The target is an HTH arsR-type domain-containing protein from the unclassified Parcubacteria group.

Target sequence: MGIPLERLFGSRTRAKLLVLFTGGVRRPYYVRELARLVNERVNSIRREVENLRGIGLLQTHLRAGKKFYTVNPTFSLLDELSKLTAKGGKSIADQLFEGVRRIGNVRLVLLTGFFTQTKNAPTDILIVGEVKPSPLRQFIDTVQEELGRDINFTVMSIDEYEYRRKMNDHFLREVMRAQPVELINTLVQRAPAVPSLR

Starting minibinder sequence: SKEEEKYRLFIKRRKQMLEFLQTVNDYAYKVLMEMNKSEEDRKKIKDFYAEVKEELKNFDPKDMEELQKDFERILRKILSFFQAMS

Co-folded model of the target and the binder:
Amino acid sequence: MGIPLERLFGSRTRAKLLVLFTGGVRRPYYVRELARLVNERVNSIRREVENLRGIGLLQTHLRAGKKFYTVNPTFSLLDELSKLTAKGGKSIADQLFEGVRRIGNVRLVLLTGFFTQTKNAPTDILIVGEVKPSPLRQFIDTVQEELGRDINFTVMSIDEYEYRRKMNDHFLREVMRAQPVELINTLVQRAPAVPSLR
Amino acid sequence: SKEEEKYRLFIKRRKQMLEFLQTVNDYAYKVLMEMNKSEEDRKKIKDFYAEVKEELKNFDPKDMEELQKDFERILRKILSFFQAMS
């Protein structure tokens, strides 16, 4: 059943945000991040997140002087909305999240480049973990077929990632300078002052 | 005053919630009528749409707690019907 959710909710931006926020990835977002992730104009995103906050689906918080949005965990219809949005299709972030969980013990996934509309990023996606070659190939093929284009995947083991971080590796510095979106991060072991789902 | 600000927030949220429910009901009706061809199912959809529309005309929660409760009840009703008929 491929019902377009934008027709049900009366707004393409609203539908994209509903799919994103009711999906499996539960992290805080800034408005500019949302605009990049769902490829909508910042003013449309700003308007629609306030609408969703106003009905109780989202809550807003201040972090270091910047406003961000999270799903409200006490909103009683989260499960119902999730079932509905799953029928209308999955966000690219949800598709990546589900697919990457099948390729091995993945500890970090950073989205940048194509996925965040970031020009001159050194890669489109960074995957850190212990991955299996065959599931990884299938994942890459599936993503590129779905998008109809080549995607720059960078994959490294946990040991390689940690080593390159210790050495202040130029490639990883450039990835981090591109302001990537963390899809998965189980490498952070400190109790955070801010939610770990950055 | 704090009481005036609280009342303005309530009115604003009531408007936002009512508009959201109206939008979902209207579009759910359109989508379901396009999807369903049987006279029996189309009558169910028309009757449901009219029922919710009447509830929304009488949408008069008295405070923020009642507003949220009524919003969620009506939204759940629409979404459950949509899933059953789609």

Nothing here is measured in a lab: the structures and the effect of each swap are all computed predictions.

The first step, A28L/Q83E on the binder, makes predicted affinity far lower. A28 in helix 1 only grazes target L8, and Q83 in helix 3 lies loosely against target E80, K83, L84 and K87. The variant cannot be placed reliably on the target, and the effects of added bulk and added charge cannot be separated.

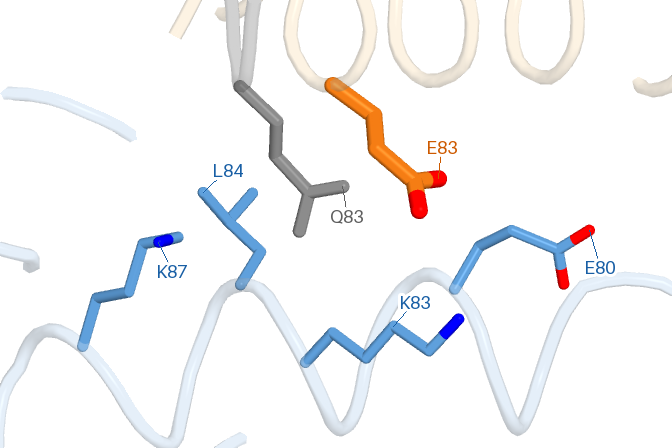
Binder Q83E near target E80, K83, L84 and K87, with the old side chain gray, the new one orange and target residues blue. Here and below, any dashes link polar atoms that lie close in one sampled model; the discussion ignores those that don't recur across predictions.

F20K/E34P ranks far lower than the start. Binder F20 rests against target F9, R14 and I55, while binder E34 forms a salt bridge with target R7. After the swaps, no dependable binding mode emerges. Lysine brings charge to a largely greasy patch, and proline removes the bridge and can break a helix, so either could be responsible.

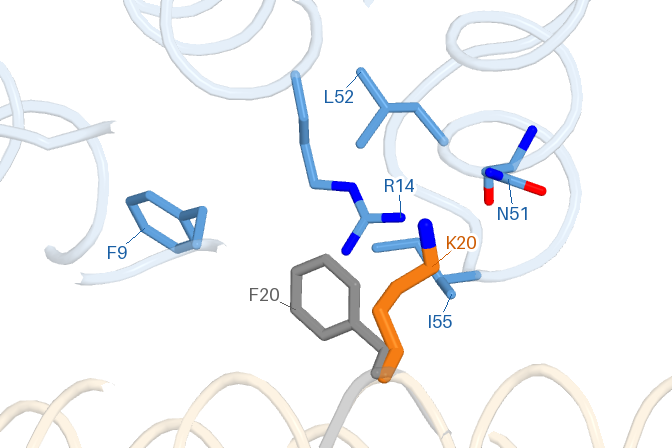
Binder F20K laid onto the earlier pose, with target F9, R14, N51, L52 and I55.

E72L/L79F is predicted to destabilize the complex greatly. Binder E72 hydrogen-bonds to target S76, and binder L79 sits against target L81. Leucine cannot make that bond, and phenylalanine may be too bulky, but the variant's placement is too uncertain to tell.

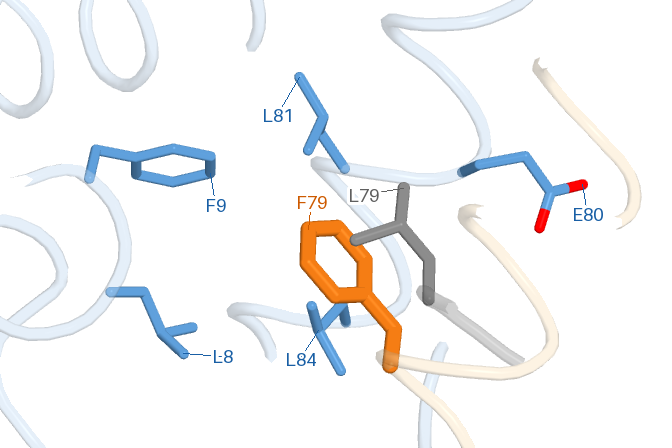
Binder L79F with target L8, F9, E80, L81 and L84.

With Q22E/E39P, predicted affinity increases. Neither position, in helices 1 and 2 respectively, touches the target consistently before or after, so contacts do not explain the gain. Both swaps are carried forward in the best design so far.

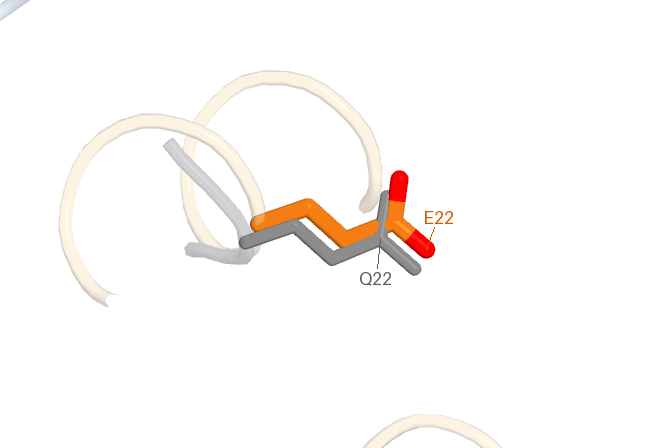
Binder Q22E, with no target residue near enough to draw.

E34N is expected to give a weaker binder. The glutamate's salt bridge with target R7 gives way to a glancing contact, probably because asparagine is shorter and uncharged. E34 stays.

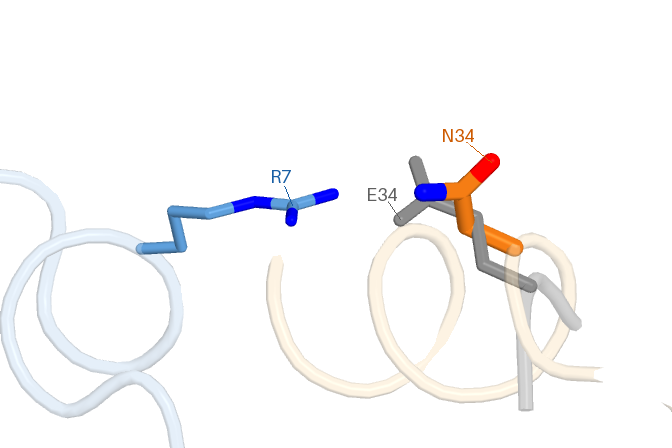
Binder E34N beside target R7.

V31W leaves predicted affinity about the same. In helix 1, valine touches target P4 and R7, whereas tryptophan keeps only P4, and binder R13 stops packing against target G54. The larger side chain brings no evident benefit and is not kept.

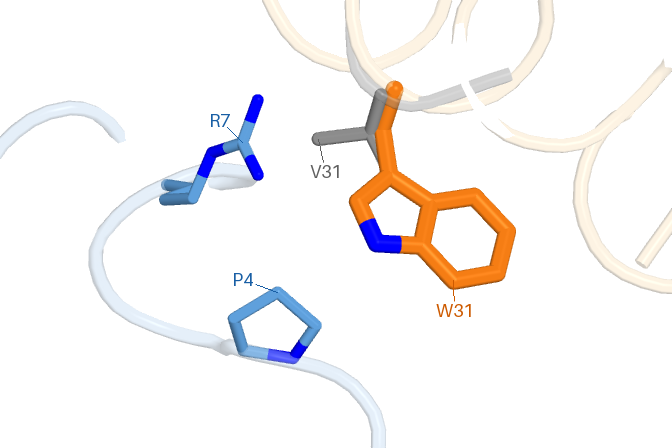
Binder V31W with target P4 and R7.

The single swap F20N sharply decreases predicted affinity. A small polar amide replaces the ring lying against target F9, R14 and I55, and the binder no longer has a reliable placement. Together with the lysine variant, this suggests that position 20 needs a large hydrophobic side chain.

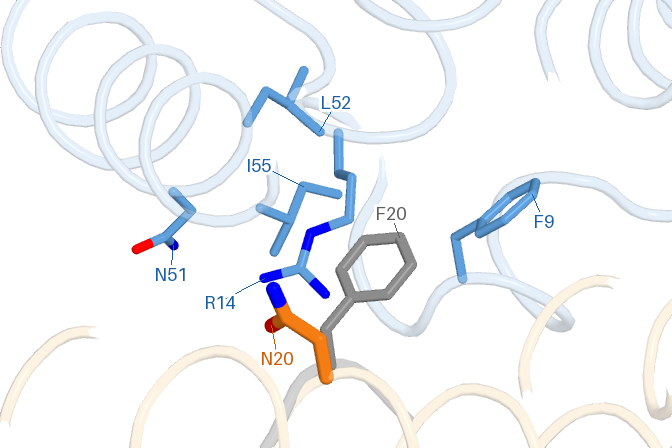
Binder F20N laid onto the earlier pose, with target F9, R14, N51, L52 and I55.

V31T/A84E ranks lower than the best design so far. Threonine only brushes target P4 and R7, where valine packs, and binder position 84 has no lasting target contact in either form. A polar hydroxyl may suit position 31 poorly, though this step does not isolate it.

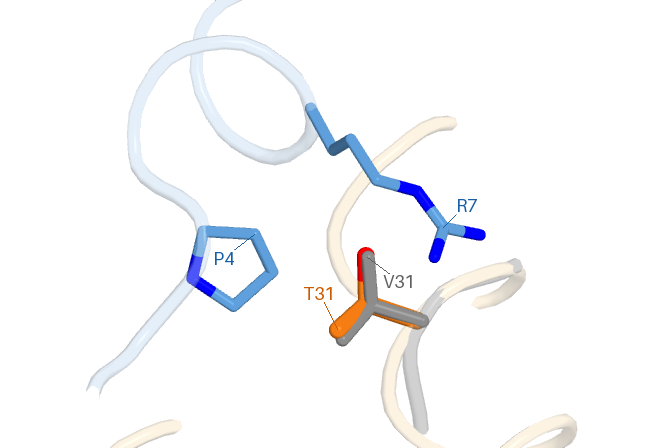
Binder V31T with target P4 and R7.

When Q83E is made alone, predicted affinity is higher, and the swap joins the best design so far. Glutamine's faint contacts with target K83, L84 and K87 become a salt bridge to K83, a likely source of the gain. The pose also shifts. Binder Q16 now packs against and hydrogen-bonds to target N51, and binder E19 pairs with target R14. Binder F20 leaves target F9 and R14, and binder V24 also leaves F9. This casts suspicion on A28L in the first step, although that variant also lacks Q22E/E39P.

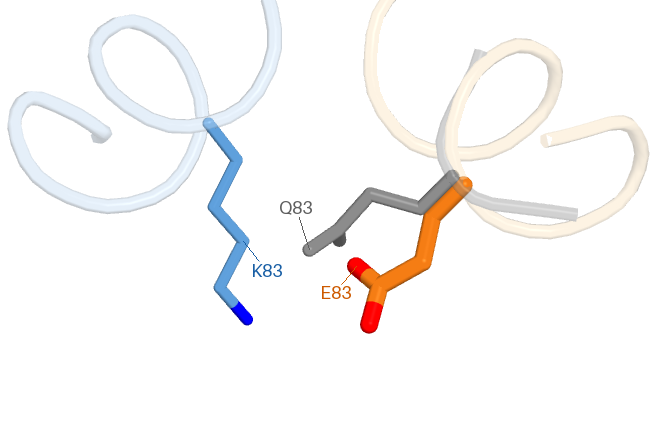
Binder Q83E with target K83, the old binder laid onto the new pose.

M17N/R76I is expected to make a much weaker binder. M17 in helix 1 leans on target I55, while asparagine only skims target G54 and I55. Binder position 76 meets target L77 either way. Elsewhere, binder R13 loses its hydrogen bond to the backbone of target G54 and binder F20 loses target L57, though binder Y27 and F71 find new contacts. Losing methionine's hydrophobic packing is a plausible cause, but R76I may contribute.

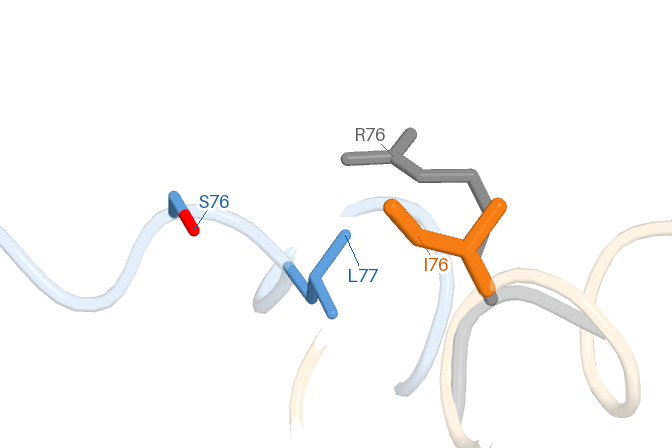
Binder R76I with target S76 and L77.

Predicted affinity decreases with Y29R/F82L. Binder position 29 makes no stable target contact before or after. F82 in helix 3 lies against target L84 and K87, whereas leucine meets target L8 and L84. The binder shifts, returning its F20 to target F9 and R14 and breaking the links from its Q16 and E19 to target N51 and R14. The ring at 82 may help hold the pose that has those links.

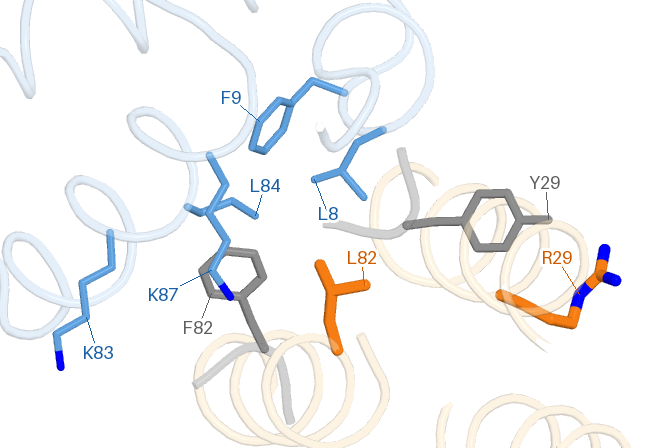
Binder F82L and Y29R, with target L8, F9, K83, L84 and K87.

V24I/E72L ranks about level with the best design so far and is not kept. Isoleucine firms up a slight contact with target L84, binder position 72 stays only loosely near target S76 and L77, and binder E19 gains a backbone hydrogen bond with target R14. This tolerance hints that L79F is the problem in E72L/L79F, although the pose has since changed.

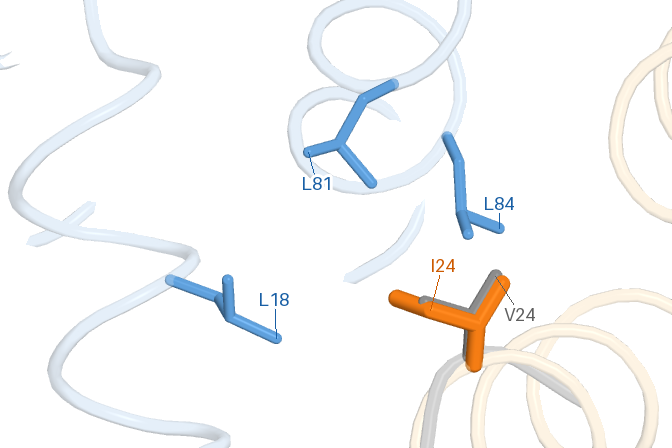
Binder V24I with target L18, L81 and L84.

V31T/F82I is predicted to destabilize the complex. Binder position 31 moves from target K87 and G88 to P4, and binder position 82 from target L84 and K87 to L8. In the shifted pose, binder K12 and Q16 engage target E50, but K12 also nears the like charge of target R53. The links from binder Q16 and E19 to target N51 and R14 are lost again. Either swap could be loosening the hold around target K87.

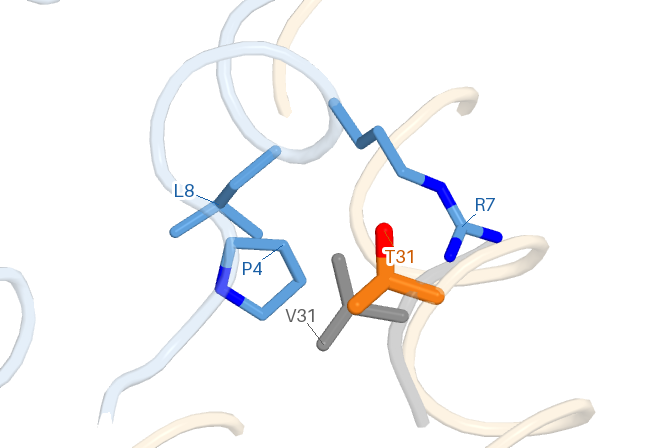
Binder V31T with target P4, R7 and L8, the old binder laid onto the new pose.

For Y49Q/L75F, predicted affinity is far lower. Binder L75 contacts target F75 and L77, and phenylalanine adds target F9 and L81. Yet the pose moves, again costing binder Q16 and E19 their links to target N51 and R14. The larger ring may push the binder aside. Position 49 in helix 2 has no persistent target contact in either form, but could matter to the binder's fold.

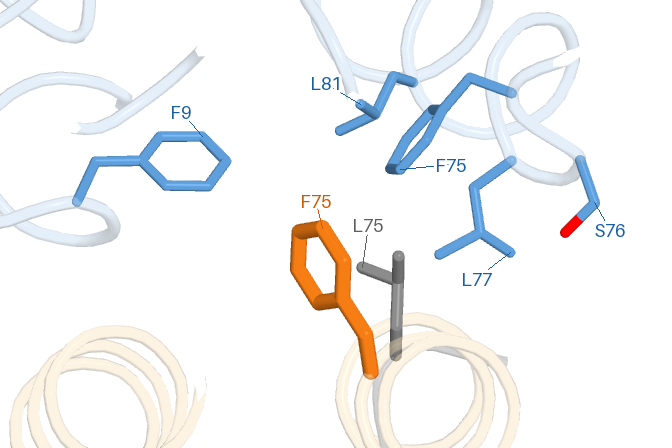
Binder L75F with target F9, F75, S76, L77 and L81.

K44R leaves predicted affinity essentially unchanged and is not kept. This helix 2 position retains its positive charge and still makes no regular target contact. Binder L79 loses its contact with target L77 at no apparent cost.

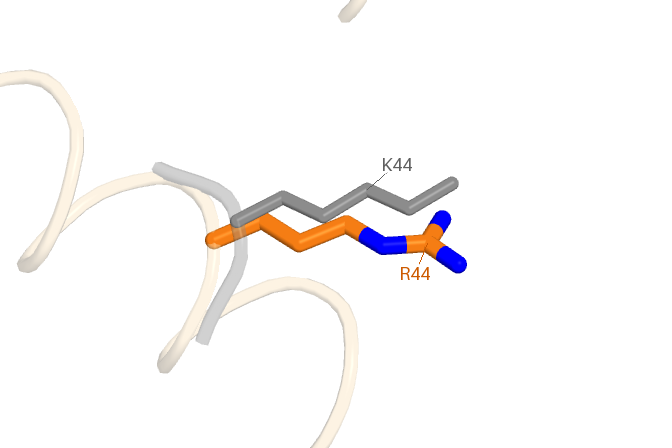
Binder K44R, with no target residue near enough to draw.

The best design overall is Q22E/E39P/Q83E, which ranks far higher than the start and has a confidently predicted interface.

Its sequence: SKEEEKYRLFIKRRKQMLEFLETVNDYAYKVLMEMNKSPEDRKKIKDFYAEVKEELKNFDPKDMEELQKDFERILRKILSFFEAMS

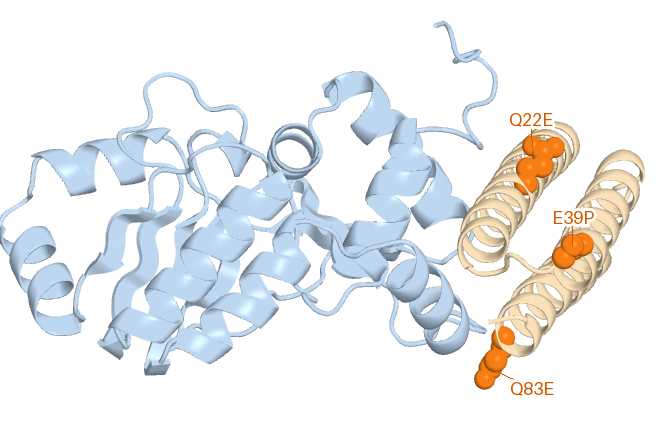
The whole final complex, with the target pale blue, the binder pale orange and the side chains of Q22E/E39P/Q83E as orange spheres.

The predictions favor a hydrophobic face built from binder helices 1 and 3. The clearest case is the large nonpolar F20, which meets target L18, L52, I55 and L57, alongside binder M17 on target I55. Binder F71, L75, R76 and L79 cover the patch around target F75, L77 and L81, while binder Y27, A28, V31 and F82 cover the stretch from target L84 to G88. Polar partners complete the interface: binder E83 and E19 offer acids to target K83 and R14, and binder R13, Q16 and T23 hydrogen-bond to target G54, N51 and R14, respectively. Q22E/E39P is favored as a pair, for reasons the contacts do not reveal.

The predictions argue against a polar residue at binder position 20 and, in the earlier pose, against losing the acid at 34. With less certainty, since the swaps come in pairs, they also disfavor polar residues at 17 and 31, extra bulk at 28, 75 and 79, and replacing the ring at 82 with an aliphatic side chain.